The binder covers a surface of helices and loops on a putative pre-16S rRNA nuclease from Armatimonas, shown here as what may be a single domain. Exposed aromatic and aliphatic side chains lie among charged ones. All structures and binding effects described here are computed, not measured.

Target: MRLLGVDLGTKRIGIAVTDELGFGAYPRTTLARARSRAEDIAAILAWAEREAAEAIVIGLPLSFQGTKNDWTLHCERFAAALGESTALPIILQDEFLSSQEAQADLIAAGVSRKRRDAVIDQAAAVRILESYLKSQ

Starting minibinder, 92 residues: SEEALARAIQRQYRATFGEDVTLEEIADPAFFDRSGRRIERELSRVIRESEADDEMDADEQKAFADRVDELFDLQILLNVEQKRQRRQQQQQ

The predicted pose of the binder on its target:
Amino acid sequence: MRLLGVDLGTKRIGIAVTDELGFGAYPRTTLARARSRAEDIAAILAWAEREAAEAIVIGLPLSFQGTKNDWTLHCERFAAALGESTALPIILQDEFLSSQEAQADLIAAGVSRKRRDAVIDQAAAVRILESYLKSQ
Amino acid sequence: SEEALARAIQRQYRATFGEDVTLEEIADPAFFDRSGRRIERELSRVIRESEADDEMDADEQKAFADRVDELFDLQILLNVEQKRQRRQQQQQ
């Protein structure tokens, strides 16, 4: 089953895809966030069509305690709007917090957010898909 | 290191809220609950204002994204420091 993975960031949207057999996940692109949610959704759906995706997995960033915060709810509302625009199943995948210690180290070292994203979260959409596949 | 993380919290807290925090405050377990609630209230406010704006220009979108990132950076530092302190207590 080919899945499209989506990492909804504040400035960028990460896109990844699985193979049909679910052996692995691979990055495809990083989209700049558009001015409107409708434009972001259209871009995601264009990629889903291009990759012949059968479902969309969108990351749900939980708090450190595994609970929802307002950014989590923001992502849920985005996923709901995405689901209104397609017949494809929309799957919410909880994002693991394993990278926070590495991010804290980079923040403490004064590394800019832009460079941190390039080092740690460069393949976040891939990690979302890998976590989903492992949970099946 | 322990010192680097506490200093990062001080810098990020000032960047985020315009206020200084002491090392003694950071060592107090209640600091994390208070600061976490403050971050959540500010995040809620920023997101609600963003969602109420049907169309933001490029400057407004950048300011929104920068503010959310700023809050997340502080939350990350607080989460890691709180976990570190809990481990230290469990080793007693």

The binder's fourth helix runs from the target's Thr10 and Lys11, past Trp71, to the helix bearing Ala104. Its first and third helices flank this track. Each mutant is compared with the parent, the best design so far.

## Mutant 1

Glu24Ala/Met56Leu/Phe72Asn is predicted to bind better and becomes the parent. In the fourth helix, Phe72 rests against the target's Trp71; Asn72 keeps that contact, reaches the target's Leu62 and hydrogen-bonds to its Asn69. An amide may suit this partly polar site, though no swap is isolated. Loop residue 56 still bonds through its backbone to the target's Arg35, and position 24 stays off the interface.

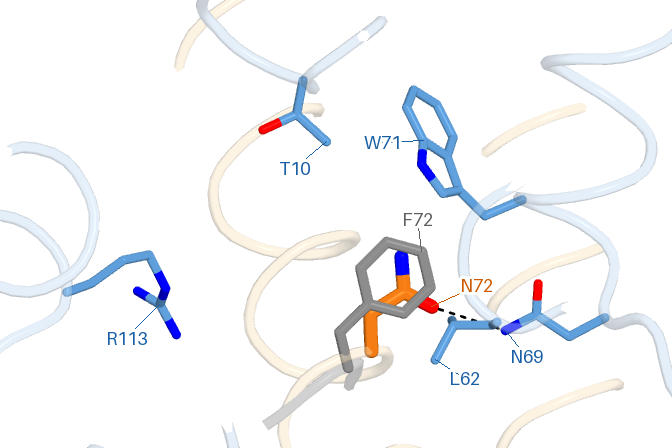
Phe72Asn near the target's Leu62, Asn69 and Trp71, with the old side chain gray, the new one orange and target residues blue. These views use one predicted model apiece and draw its polar contacts as dashes; some don't hold up in repeat predictions, and the text doesn't count them.

## Mutant 2

Ala8Lys/Asp73Tyr is far inferior by the score. No reliable pose emerges. In the parent, Ala8 of the first helix sits against the target's Ala108, and Asp73 forms salt bridges with its Arg113 and Arg116. Tyrosine cannot supply that charge, a plausible cost.

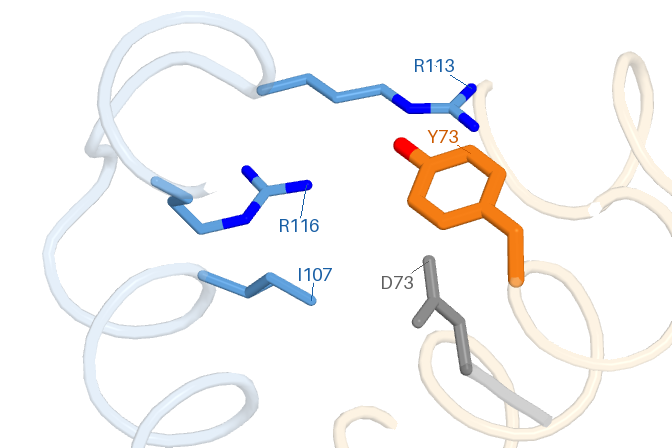
Asp73Tyr with the target's Ile107, Arg113 and Arg116.

## Mutant 3

Glu40Arg/Leu77Phe/Val80Tyr is predicted to bind much worse. Arg40 removes a like-charge pairing with the target's Asp70 but finds no lasting partner. Phe77 keeps the target's Ile107 and loses Ala104, while Tyr80 trades packing against its Gln100 and Glu101 for a hydrogen bond to Asp105. The rings may be too bulky for these closely fitted helices.

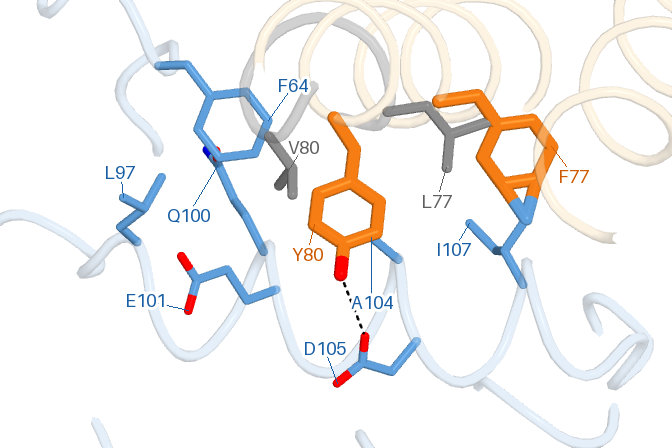
Val80Tyr and Leu77Phe beside the target's Gln100, Glu101, Ala104, Asp105 and Ile107.

## Mutant 4

Leu5Met/Ile47Val/Leu77Ala is level with the parent by the score and is not kept. Val47, in the third helix, loses the target's Trp71, and Ala77 lets go of its Ala104 and Ile107. Met5 settles against the target's Ala104 and Ala108, which Leu5 only grazes, perhaps offsetting those losses.

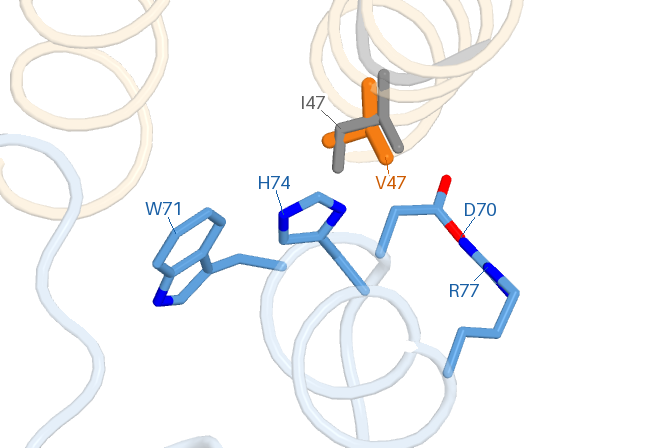
Ile47Val with the target's Asp70, Trp71, His74 and Arg77.

## Mutant 5

For Arg45Lys/Gln61Leu, predicted binding is far worse. The complex has no dependable pose. The parent's Arg45 lacks a stable target contact, while Gln61, in the fourth helix, lies against the target's Arg35 and hydrogen-bonds to its Ala34 backbone. Leucine cannot make that bond, but this need not explain so large a drop.

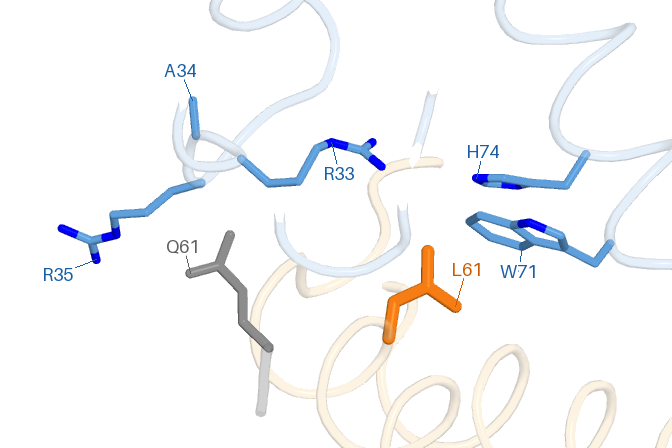
Gln61Leu near the target's Ala34 and Arg35, with the mutant laid onto the parent's pose.

## Mutant 6

By the score, Leu43Ile/Asp54Ser/Phe64His is inferior. Residue 43 moves from the target's Asn69 to its Asp70 and Trp71, and Ser54 gives up only a faint loop contact. The binder's Phe64 leans on the target's Trp71, whereas His64 does not, suggesting that the more hydrophobic ring fits better. The binder's Ile47 and Glu51 also stop packing against the target's His74.

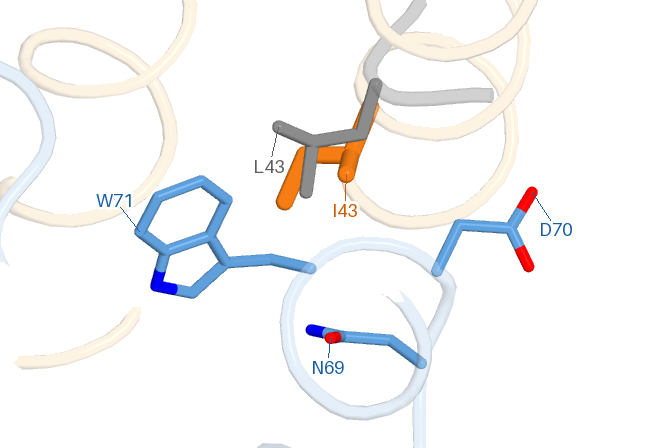
Leu43Ile with the target's Asn69, Asp70 and Trp71.

## Mutant 7

Leu78Val/Lys83Val is superior by the score and is carried forward. Position 78 has no persistent target contact either way. Further along the fourth helix, Lys83 touches the target's Leu97, and Val83 meets both Leu97 and the target's Phe64. A compact nonpolar side chain plausibly suits this hydrophobic pair, although the swaps are not separated.

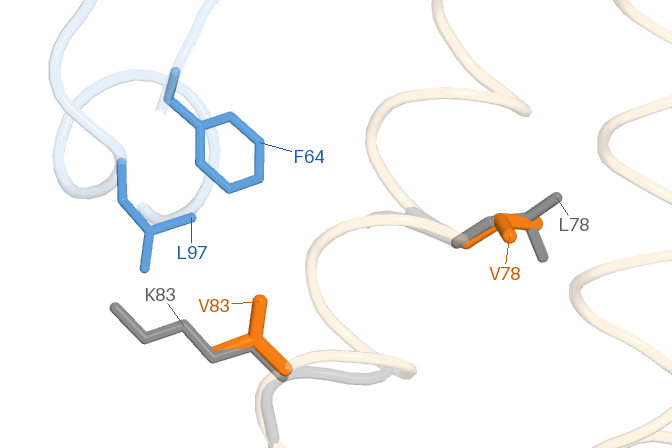
Lys83Val and Leu78Val, with the target's Phe64 and Leu97.

## Mutant 8

Leu5Gly/Gln61Leu/Asn79Asp is predicted to bind worse. Gly5 drops a marginal contact and may loosen the first helix. Leu61 stays against the target's Arg35 without the Ala34 bond. Asn79, in the fourth helix, rests on the target's Phe64 and hydrogen-bonds to its Gln100; Asp79 loses the bond and merely brushes the Phe64 loop.

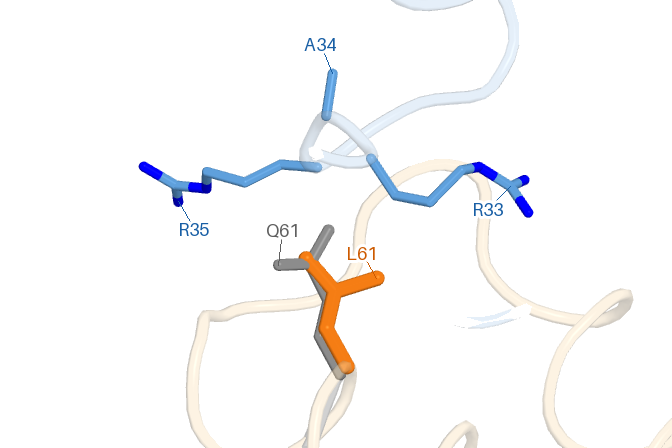
Gln61Leu beside the target's Arg33, Ala34 and Arg35.

## Mutant 9

The score rates Glu49Ala/Asn79Asp inferior. Position 49 is off the interface before and after, so suspicion falls on Asp79, which again loses the target's Gln100 and most contact with its Phe64. Unlike an amide, a carboxylate cannot donate a hydrogen bond, and it is costly to bury beside an aromatic ring.

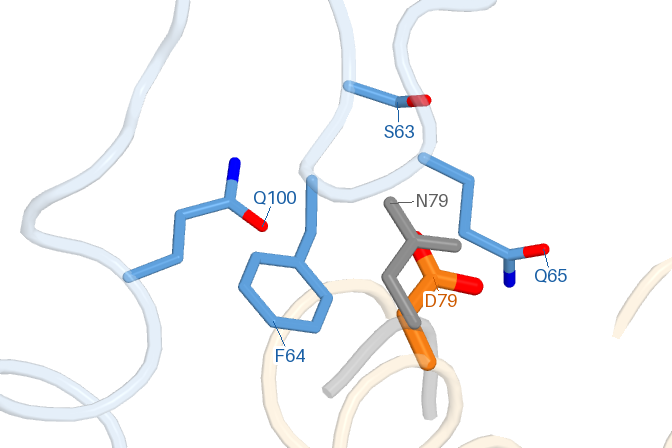
Asn79Asp with the target's Ser63, Phe64, Gln65 and Gln100.

## Mutant 10

Ala8Lys/Gln61Leu is predicted to bind far worse. No trustworthy pose is found, so new contacts cannot be read. A long, charged lysine may sit poorly where alanine meets the target's Ala108, but its effect cannot be separated from that of Leu61.

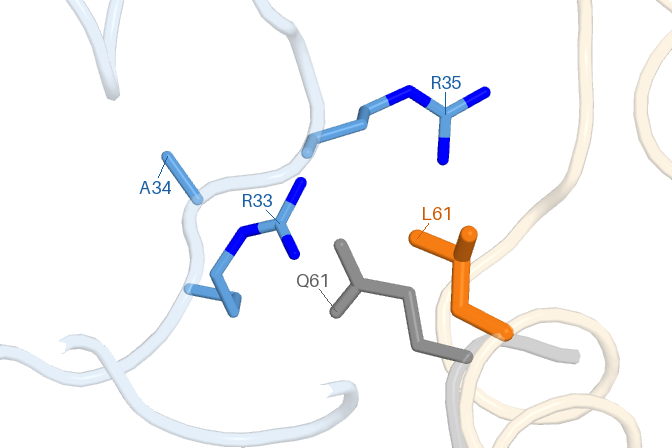
Gln61Leu near the target's Ala34 and Arg35.

## Mutant 11

With Gln61Leu/Gln88Arg, predicted binding is better, and this mutant becomes the parent. Leu61 again gives up the target's Ala34 while lying against Arg35, so that hydrogen bond appears dispensable. Arg88 holds no target residue, nor does the glutamine it replaces, but the binder's nearby Arg84 gains a salt bridge to the target's Asp105. The earlier setbacks with Leu61 may thus reflect its companion swaps.

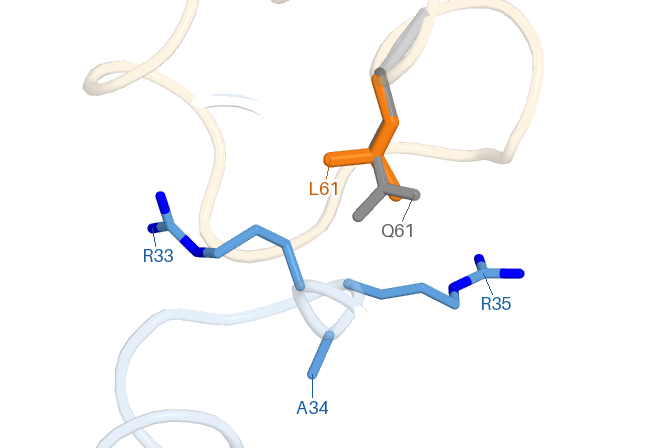
Gln61Leu with the target's Arg33, Ala34 and Arg35.

## Mutant 12

Asp73Tyr/Asn79Asp proves far inferior by the score. Tyr73 lies against the target's Gln103, Ile107 and Arg113 but forfeits both salt bridges, and the added packing seems poor compensation. Asp79 touches the target's Phe64 and Gln65 yet lacks the bond to Gln100.

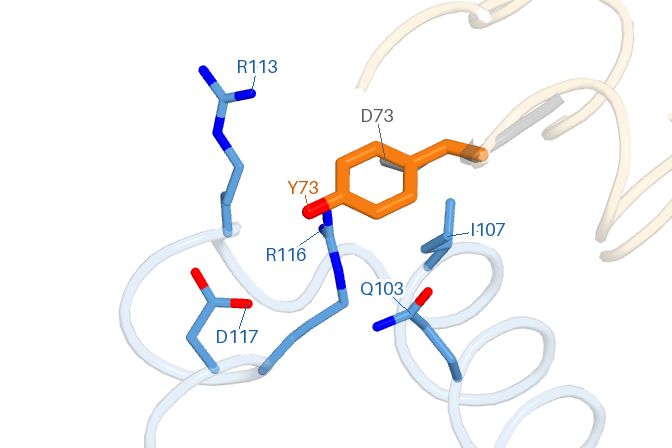
Asp73Tyr among the target's Gln103, Ile107, Arg113, Arg116 and Asp117.

## Mutant 13

Ala8Lys/Asn79Asp is predicted to bind worse. Lys8 fits against the target's Ile107 and Ala108, so lysine here does not always prevent docking. Asp79 keeps the target's Phe64 but again misses Gln100, and the binder's Asn72 and Ile76 both leave the target's Leu62.

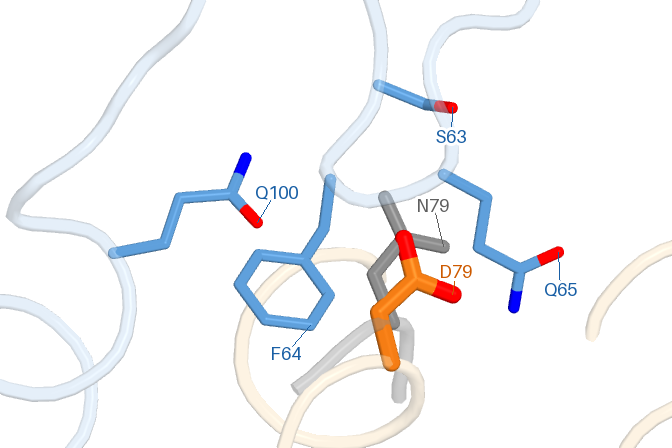
Asn79Asp near the target's Phe64, Gln65 and Gln100.

## Mutant 14

The score marks Leu43Val/Glu70Gln as far inferior. Val43 loses leucine's contact with the target's Asn69, and Gln70 loses a glancing one with its Arg113. The binder's Glu55 also parts from the target's Arg35. These losses only partly explain the drop; valine's weaker helix propensity may contribute.

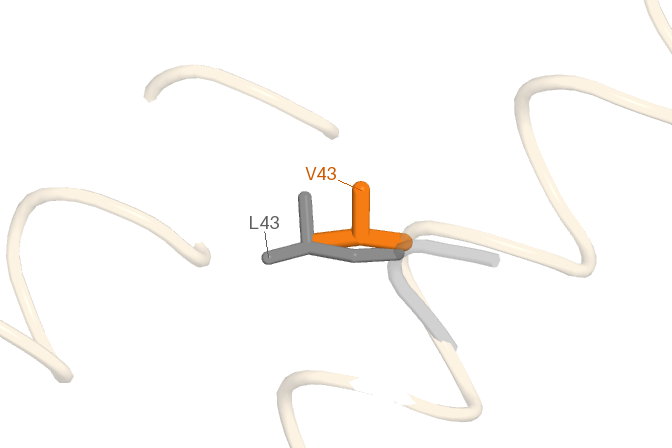
Leu43Val, with the parent laid onto the new pose and no target residue close enough to draw.

## Mutant 15

Arg37Ala/Asn79Asp/Gln89Arg is predicted to bind much worse. Neither binder position 37 nor 89 holds the target, before or after. Asp79 once more loses the target's Gln100, and the binder's Asn72 slips off its Leu62 and Trp71. The contacts leave unclear why this decline exceeds that of mutant 9.

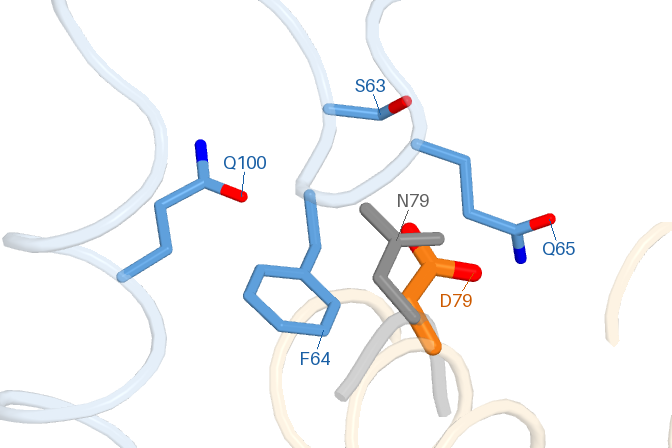
Asn79Asp beside the target's Ser63, Phe64, Gln65 and Gln100.

## Mutant 16

Ala4Arg/Glu51Ala is far inferior by the score. Arg4 turns a slight touch into packing against the target's Ala108 and Ala109. Glu51, in the third helix, hydrogen-bonds to the target's His74 and forms a salt bridge with its Arg77. Alanine does neither, which is the likelier source of the loss.

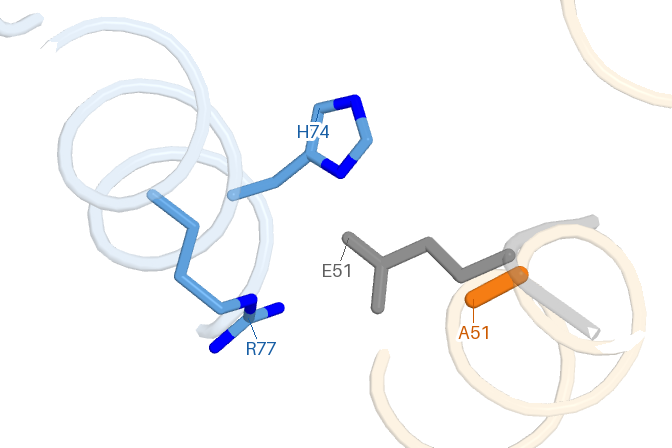
Glu51Ala with the target's His74 and Arg77.

## The resulting design

The best design overall is mutant 11, which accumulates Glu24Ala/Met56Leu/Gln61Leu/Phe72Asn/Leu78Val/Lys83Val/Gln88Arg. It is predicted to bind far better than the starting design, with a confidently modelled interface.

Final sequence: SEEALARAIQRQYRATFGEDVTLAEIADPAFFDRSGRRIERELSRVIRESEADDELDADELKAFADRVDELNDLQILVNVEQVRQRRRQQQQ

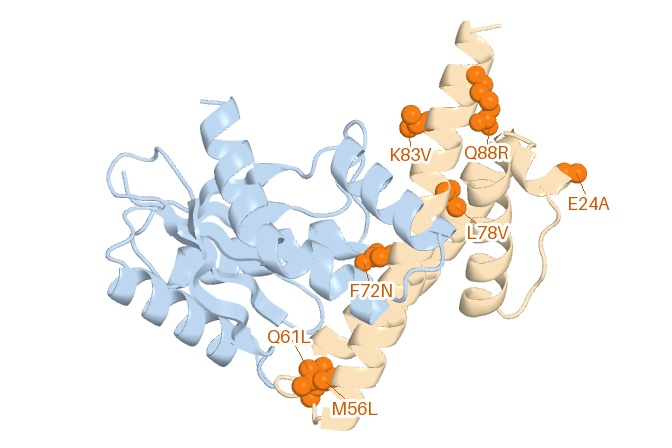
The final complex, with the target pale blue, the binder pale orange and side chains that differ from the start as orange spheres.

Because the swaps come in groups, the preference at each position is an inference. The predictions favor acidic binder residues facing the target's basic ones: Glu51 at Arg77 and His74, and Asp73 at Arg113 and Arg116. The binder's Asp66 and Asp69, never varied, pair with the target's Lys11. They also favor neutral amides at binder positions 72 and 79, bonding to the target's Asn69 and Gln100.

Nonpolar side chains complete the modelled fit. The binder's Phe64 and Val68 meet the target's Trp71, its Ile76 and Val80 meet Ala104, and its Val83 meets the target's Phe64 and Leu97. Binder position 43 fares best as leucine, and 61 accepts it.

In the binder, the predictions argue against aspartate at 79, lysine at 8, large rings at 77 and 80 together, and removing the negative charge at 51 or 73.